A serine at the very start of a helix is the most distinctive feature of this site. It belongs to an anti-sigma factor antagonist from Eubacteriales, and in this protein family that serine is a well-known phosphorylation switch. The binder is a minibinder, a small helical protein of 77 residues. No measured affinity supports anything said here about binding: structures and outcomes alike were computed.

Target sequence: MNVTIEKCGDELIAALAGEIDHHNSKQIREAIDAELERGGYKLLTFDLESVSFMDSSGIGIVLGRYKVVSKRGGRLRIINANRRVERILRMAGIFSIAEYRQRRA

Starting binder sequence: PLTWDDVFDILDERGGQIDPAELRRLIRFVAENERGAPPRERAAVRVAARQLLIIAERFGDRFRRPVRRLAELVDSQ

The serine is S56 of the target. Beside it sit S57 and a greasy strip of I59 and L63. R29, R65 and K67 add positive charge, H22 lies on a nearby loop, and M91, A92, I94 and I97 form a second apolar patch.

In the modelled starting complex, the binder met S56 and S57 with the backbones of G15 and G16, in the loop after its first helix. On that helix, D12 paired with R65. On the third helix, V47 and I54 covered the apolar patches, Q51 bonded to the backbone of S56, and E41 paired with K67. This design was the first baseline.

## Candidate 1: G16V/Q17N/E57I

Following G16V/Q17N/E57I, the complex with the target was predicted to be far less stable, and the baseline stayed as it was. In the baseline, the backbone of loop residue G16 bonded to the target's S57, and its neighbor Q17 rested against H22. E57, on helix 3, had no lasting contact. The model could not place the new binder reliably, so its contacts can't be read. One possible reason is size: valine is much bulkier than glycine in a tight loop. The three swaps were not separated.

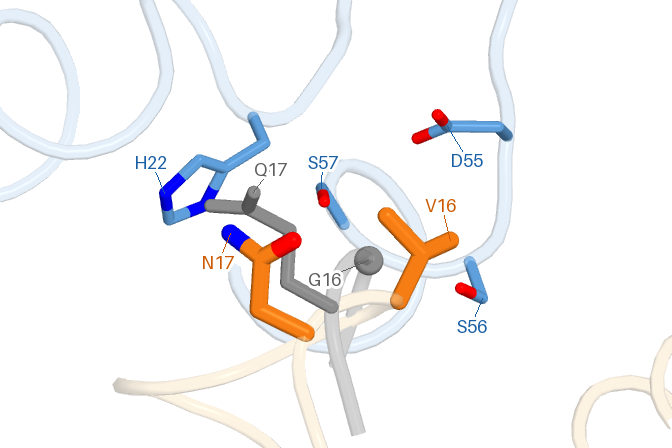
G16V and Q17N in close-up, with the old side chains gray, the new ones orange and target residues H22, D55, S56 and S57 blue. In every panel, a dashed line is a polar contact in that particular model; the discussion ignores those that don't recur across predictions.

## Candidate 2: P20A/E72R

P20A/E72R on the binder: predicted binding was about flat against the baseline, which was kept. P20 sits on helix 2 and E72 on helix 4, and neither touched the target before or after the swap. That fits a neutral result, even though E72R reverses a charge. Small shifts did appear on helix 3, where R50 also reached M91 and I54 also reached I88, but they brought no predicted gain.

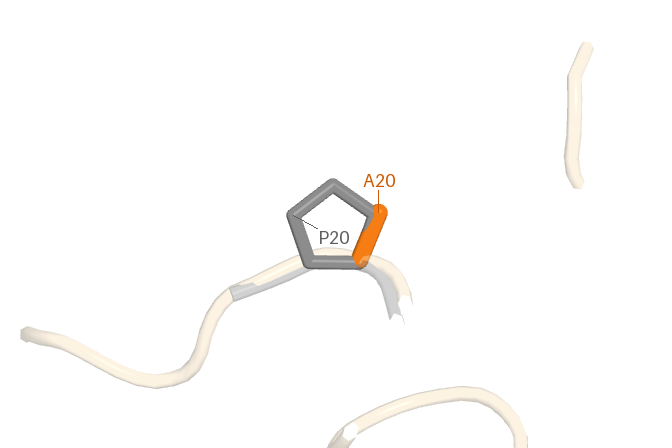
P20A in close-up, with no target residue close enough to be drawn.

## Candidate 3: A43E/V47I/I54K

A43E/V47I/I54K was evaluated for its effect on binding to the target, and the computed call was strongly unfavorable; the baseline did not change. All three positions are on helix 3. E43 gained a hydrogen bond to S96, and I47 kept its apolar neighbors L63, I94 and I97 while also reaching G93. I54, however, had covered M91 and A92, and K54 left them for a glancing touch on S56. The loop's backbone bonds to S56 and S57 vanished too. A likely contributor is the charged lysine, which suits an apolar patch poorly, though the trio can't be untangled.

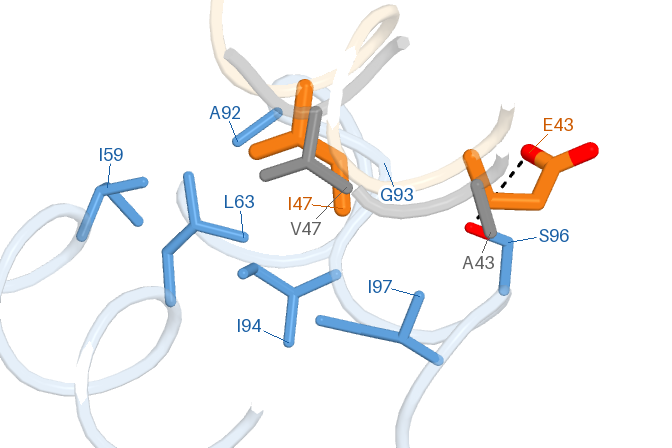
V47I and A43E in close-up, with target residues I59, L63, A92, G93, I94, S96 and I97.

## Candidate 4: G16A/Q51K

Bearing the G16A/Q51K substitutions, the binder was predicted to bind the target much less strongly, so the baseline carried on. On helix 3, K51 kept the side-chain bond to the backbone of S56 and lay against S56, I59 and G60. The losses were around the loop: A16 only grazed S56 and S57, with no backbone bond to S57, and G15's backbone bond to S56 went as well. I55 also came away from S56. Perhaps even alanine's small side chain crowds position 16, but Q51K may share the blame.

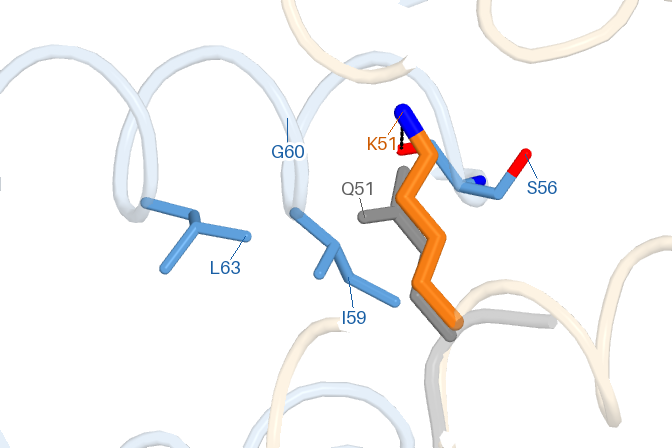
Q51K in close-up, with target residues S56, I59, G60 and L63.

## Candidate 5: V47A/R50E

The V47A/R50E variant was a clear drop, predicted to bind the target far worse, and the baseline held. Both residues sit on helix 3. V47 had filled the space beside L63, I94 and I97, while R50 lay along A92. No trustworthy placement came out of the model, so the new contacts are unknown. Alanine offers less apolar surface than valine, which may have weakened the grip on that patch. R50E also reversed a charge, and the pair doesn't show which swap mattered more.

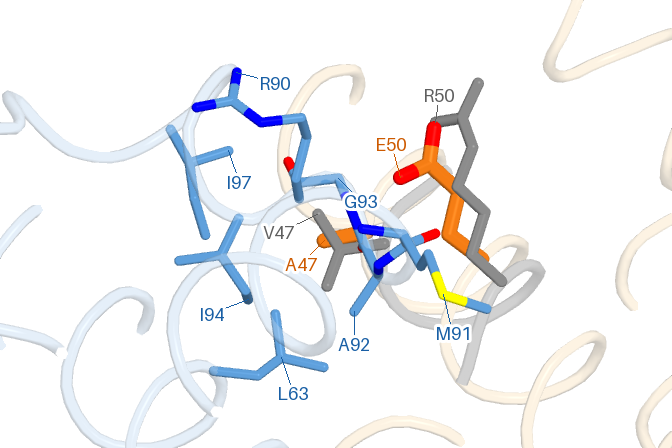
V47A and R50E in close-up, with target residues L63, R90, M91, A92, G93, I94 and I97.

## Candidate 6: P1Q/G16S/V47A

If I had to sum up P1Q/G16S/V47A in a word, it'd be worse: predicted binding fell far below the baseline, which remained in place. P1, at the start of the chain, touched nothing before or after. S16 looked good on paper, with backbone bonds to S56 and S57 and a side-chain bond to S57, and Q17 gained a bond to H22. Against that, G15 lost its backbone bond to S56, and A47 kept L63 but let go of I94 and I97. The smaller apolar side chain at 47 is a plausible cause, not a proven one.

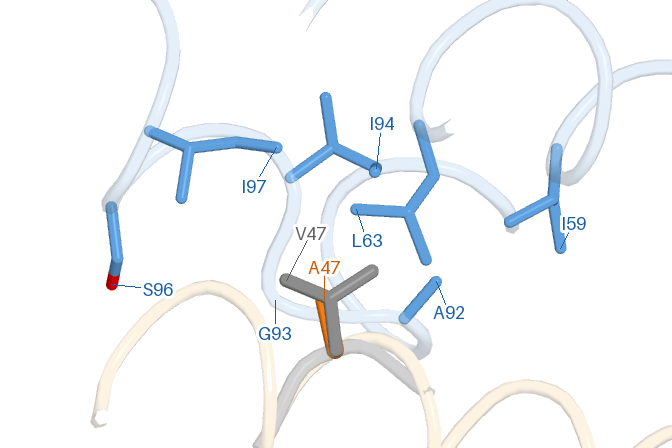
V47A in close-up, with target residues I59, L63, A92, G93, I94, S96 and I97.

## Candidate 7: D12N/E41G

Following D12N/E41G, the complex with the target was predicted to be far less stable, and the baseline was retained. D12 is on helix 1, where its backbone bonded to R29 and its side chain formed a salt bridge with R65. N12 kept the first and replaced the second with an uncharged hydrogen bond. On helix 3, E41 had paired with K67, and G41 reached nothing. Asparagine is nearly the same size as aspartate but lacks its charge, so weaker attraction to R65 may explain part of the drop. E41G's share is unknown.

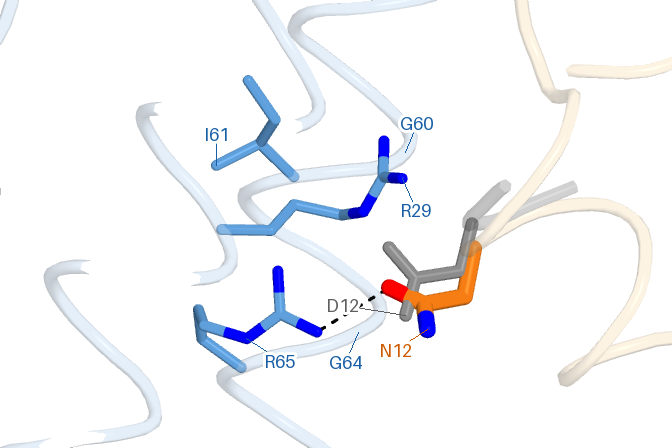
D12N in close-up, with target residues R29, G60, I61, G64 and R65.

## Candidate 8: E13N/E41N

E13N/E41N on the binder: predicted binding was down against the baseline, plainly though not drastically, and neither swap was kept. E13, next to D12 on helix 1, had only brushed R29, whereas N13 formed a hydrogen bond to it. On helix 3, N41 lost the salt bridge to K67. So one contact improved and one disappeared. The pair also gave up two negative charges near positive target residues, which may have cost more than the new bond returned.

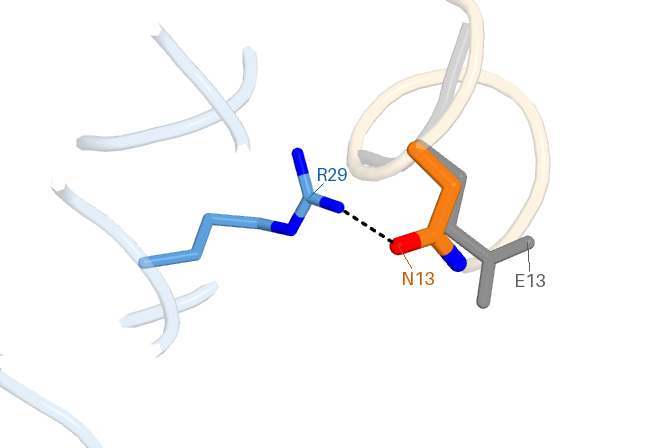
E13N in close-up, with target residue R29.

## Candidate 9: G15A/Q51L

G15A/Q51L was evaluated for its effect on binding to the target, and the computed call was favorable. Both swaps were carried forward into a new baseline. In the loop, A15 kept the backbone bond to S56 and added side-chain contact with it. On helix 3, L51 gave up Q51's bond to the backbone of S56 but still lay against S56 and I59. D12 also came to rest against G64. Leucine's apolar side chain probably suits I59 better than glutamine's polar one, but the two swaps were never tested apart.

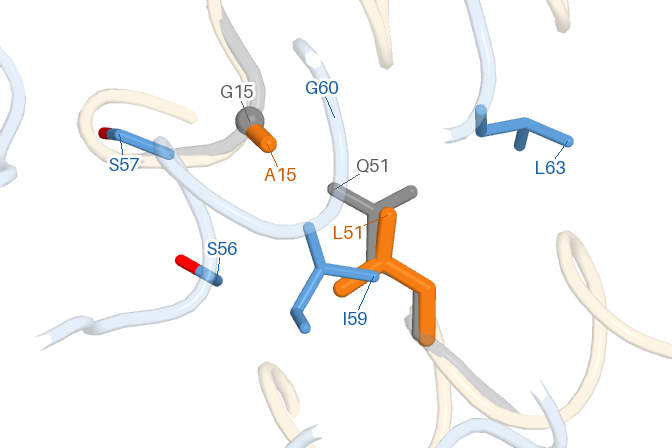
Q51L and G15A in close-up, with target residues S56, S57, I59, G60 and L63.

## Candidate 10: Q17E/P20A/R65E

Bearing the Q17E/P20A/R65E substitutions, the binder was predicted to bind the target with about unchanged strength, so the baseline was not replaced. In the loop, E17 stayed against H22 just as Q17 had. A20 on helix 2 and the binder's own position 65 on helix 4 had no lasting contact either way. The backbone bond from A15 to S56 dropped out of the model, yet the prediction barely moved. Glutamate is close to glutamine in size, which may be why H22 accepted it.

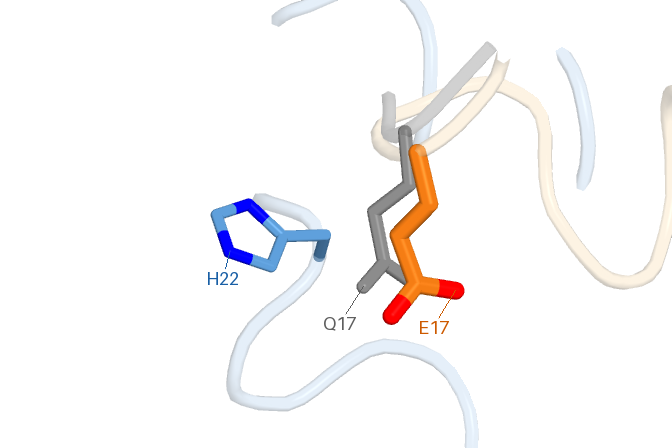
Q17E in close-up, with target residue H22.

## Candidate 11: P1S/E41L/D75R

The P1S/E41L/D75R variant was a keeper, predicted to bind the target better than the baseline. All three swaps joined G15A/Q51L in the new baseline. P1S, at the start of the chain, and D75R, on helix 4, touched nothing before or after. On helix 3, L41 only grazed K67, where E41 had formed a salt bridge. The contacts therefore don't explain the gain, and the credit can't be assigned to any one swap.

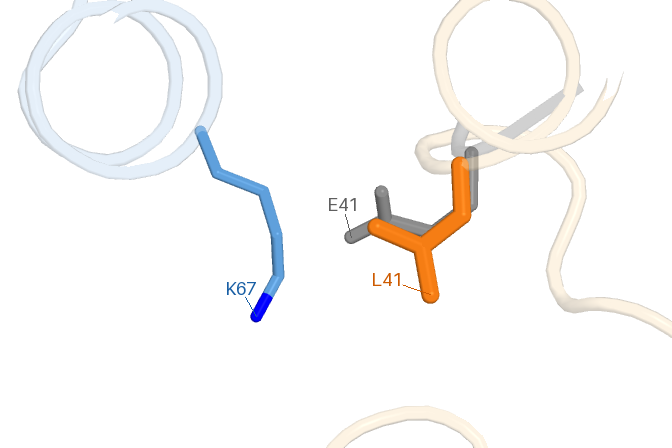
E41L in close-up, with target residue K67.

## Candidate 12: E13Y/Q17Y/E57Y

If I had to sum up E13Y/Q17Y/E57Y in a word, it'd be worse: predicted binding slipped plainly below the baseline, which stood. Y13 on helix 1 still lay against R29, and Y17 in the loop still covered H22. E57, on helix 3, had just grazed M91, and Y57 lost even that. With the main contacts kept, the lists explain little. One possibility is that E13Y removed a negative charge beside the positive R29.

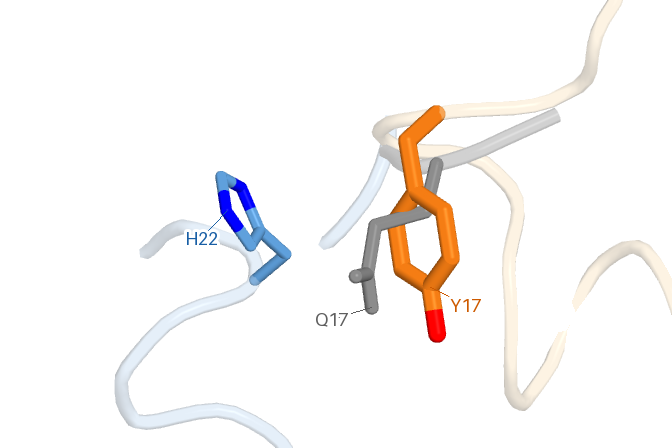
Q17Y in close-up, with target residue H22.

## Candidate 13: V47A/L51Q

Following V47A/L51Q, the complex with the target was predicted to be far less stable, leaving the baseline alone. These helix 3 residues share the apolar face, with V47 against L63 and I97 and L51 against S56 and I59. The model gave no dependable position for the altered binder, so there are no new contacts to compare. Both swaps cut apolar surface, one by size and one by polarity, which may be why the pair fared so badly.

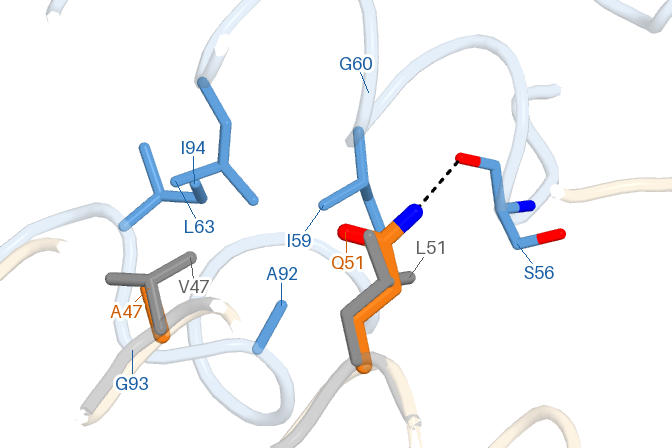
V47A and L51Q in close-up, with target residues S56, I59, G60, L63, A92, G93 and I94.

## Candidate 14: V47T/L51M/I55V

V47T/L51M/I55V on the binder: predicted binding was far down against the baseline, and none of the three was kept. All sit on helix 3. T47 held on to L63 and bonded to the backbone of G93, but lost I97. M51 exchanged S56 for L63 while keeping I59, and V55 merely skimmed S56, which I55 had covered. Elsewhere, D9 paired with K67, and L11 and L41 found new neighbors in L63 and K67, while the loop's backbone bonds to S56 and S57 disappeared. Threonine's polarity may fit this greasy pocket poorly, though the swaps came as a set.

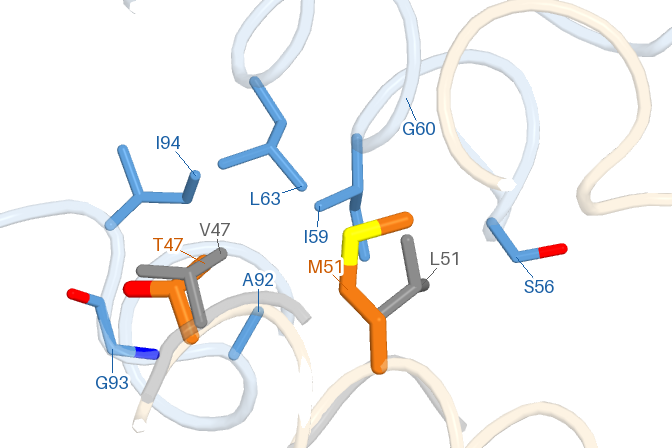
V47T and L51M in close-up, with target residues S56, I59, G60, L63, A92, G93 and I94.

## Candidate 15: L11Y/I54M

L11Y/I54M was evaluated for its effect on binding to the target, and the computed call was strongly unfavorable, with the baseline unchanged. On helix 1, L11 had brushed G60, and Y11 moved onto L63. On helix 3, M54 kept A92 but exchanged M91 for I88. Nearby, D12 left G64, settled against R29 and came close to the target's D33, which has the same charge. A15 lost both its contacts with S56. Tyrosine's bulk may have disturbed this region, but I54M can't be cleared.

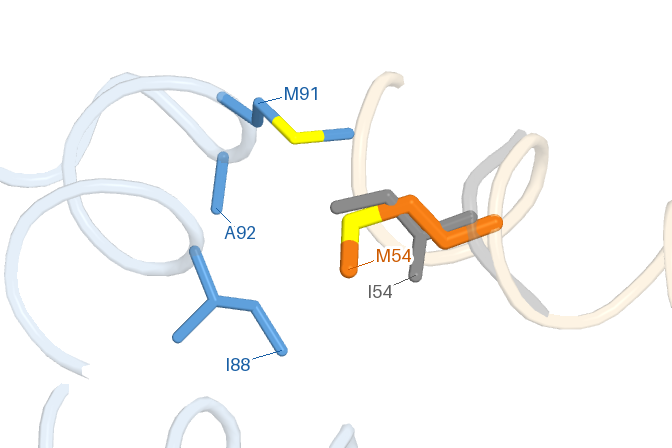
I54M in close-up, with target residues I88, M91 and A92.

## Candidate 16: E13L/R50W

Bearing the E13L/R50W substitutions, the binder was predicted to bind the target much less strongly, and the baseline went on as before. L13 on helix 1 still lay against R29, W50 on helix 3 still covered A92, and V47 even gained G93. Nothing in these contacts accounts for so large a fall. Leucine does lack the negative charge that E13 held near R29, and that may be part of it.

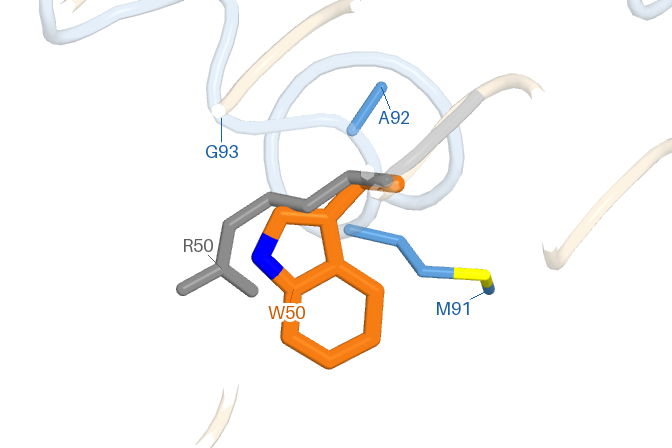
R50W in close-up, with target residues M91, A92 and G93.

## Candidate 17: Q17E/R58Q

The Q17E/R58Q variant was no gain and no loss, with predicted binding about equal to the baseline, which was kept. E17 again sat against H22 from the loop. R58, on helix 3, had skimmed D55 and S56, and Q58 skimmed only S56. So little contact was at stake there that a flat result is unsurprising, even with a positive charge removed.

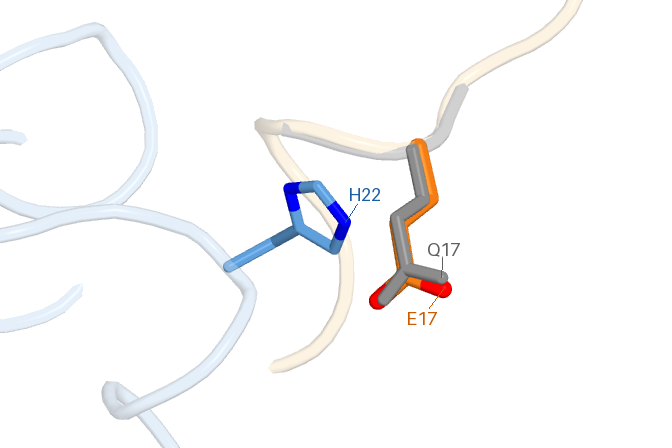
Q17E in close-up, with target residue H22.

## Candidate 18: D12L/L41I/R58Y

If I had to sum up D12L/L41I/R58Y in a word, it'd be worse: predicted binding dropped far below the baseline, which was not altered. On helix 1, D12 had formed salt bridges with R29 and R65, bonded to R29 through its backbone and touched G64. On helix 3, L41 and R58 had made only light contact. The model lost any reliable placement, so the new contacts are unknown. Leucine cannot pair with two arginines, which is a likely factor, but the other two swaps remain possible contributors.

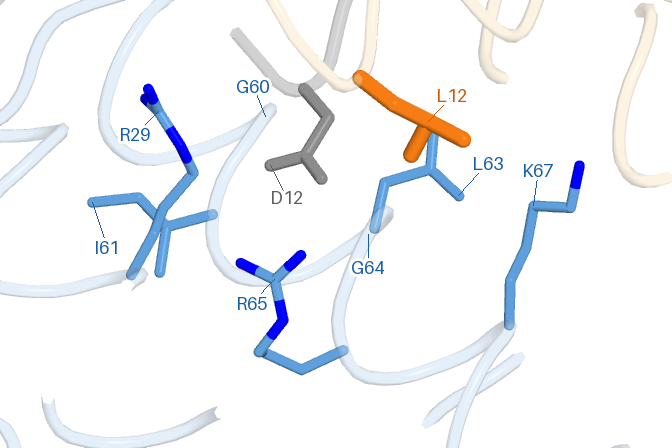
D12L in close-up, with target residues R29, G60, I61, L63, G64, R65 and K67.

## The best design and what this target wants

The overall best was the baseline left standing: the start plus G15A/Q51L and P1S/E41L/D75R. It was predicted to bind far better than the starting design.

Final binder sequence: SLTWDDVFDILDERAGQIDPAELRRLIRFVAENERGAPPRLRAAVRVAARLLLIIAERFGDRFRRPVRRLAELVRSQ

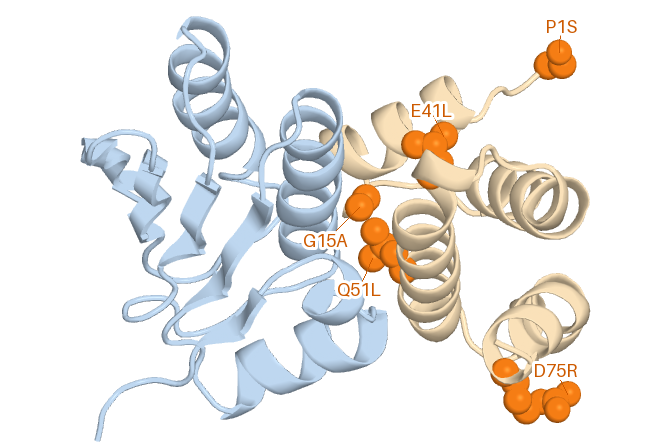
The whole final complex, with the target pale blue, the binder pale orange and the side chains that differ from the start shown as orange spheres.

The predictions favor an acid at position 12, facing the target's R29 and R65. Both an uncharged look-alike and a leucine there came with large losses, though always alongside other swaps. Glutamate at 13, next to R29, also seems worth keeping, since asparagine, tyrosine and leucine all appeared in losing sets.

The loop wants to stay small and keep its backbone near S56 and S57. Alanine at 15 was part of a gain. At 16, only glycine avoided a losing set; alanine, serine and valine did not. Position 17 has more freedom: glutamate held its place against H22 in two neutral sets.

On helix 3, the predictions favor apolar side chains of the right size. Valine at 47 serves L63 and I97, and alanine, threonine and even isoleucine there all came with large losses. Leucine at 51 suits S56 and I59, and isoleucine at 54 suits M91 and A92. Lysine at 54 looks like one to avoid, and methionine did no better. R50 is best left alone, as both glutamate and tryptophan there fell in losing sets.

A salt bridge to K67 from position 41 appears dispensable, because leucine there was part of a gain. Positions that never touch the target, such as 20, 65 and 72, tolerated swaps in neutral sets. Most of these lessons rest on swaps made together, so testing them singly would be the natural next check.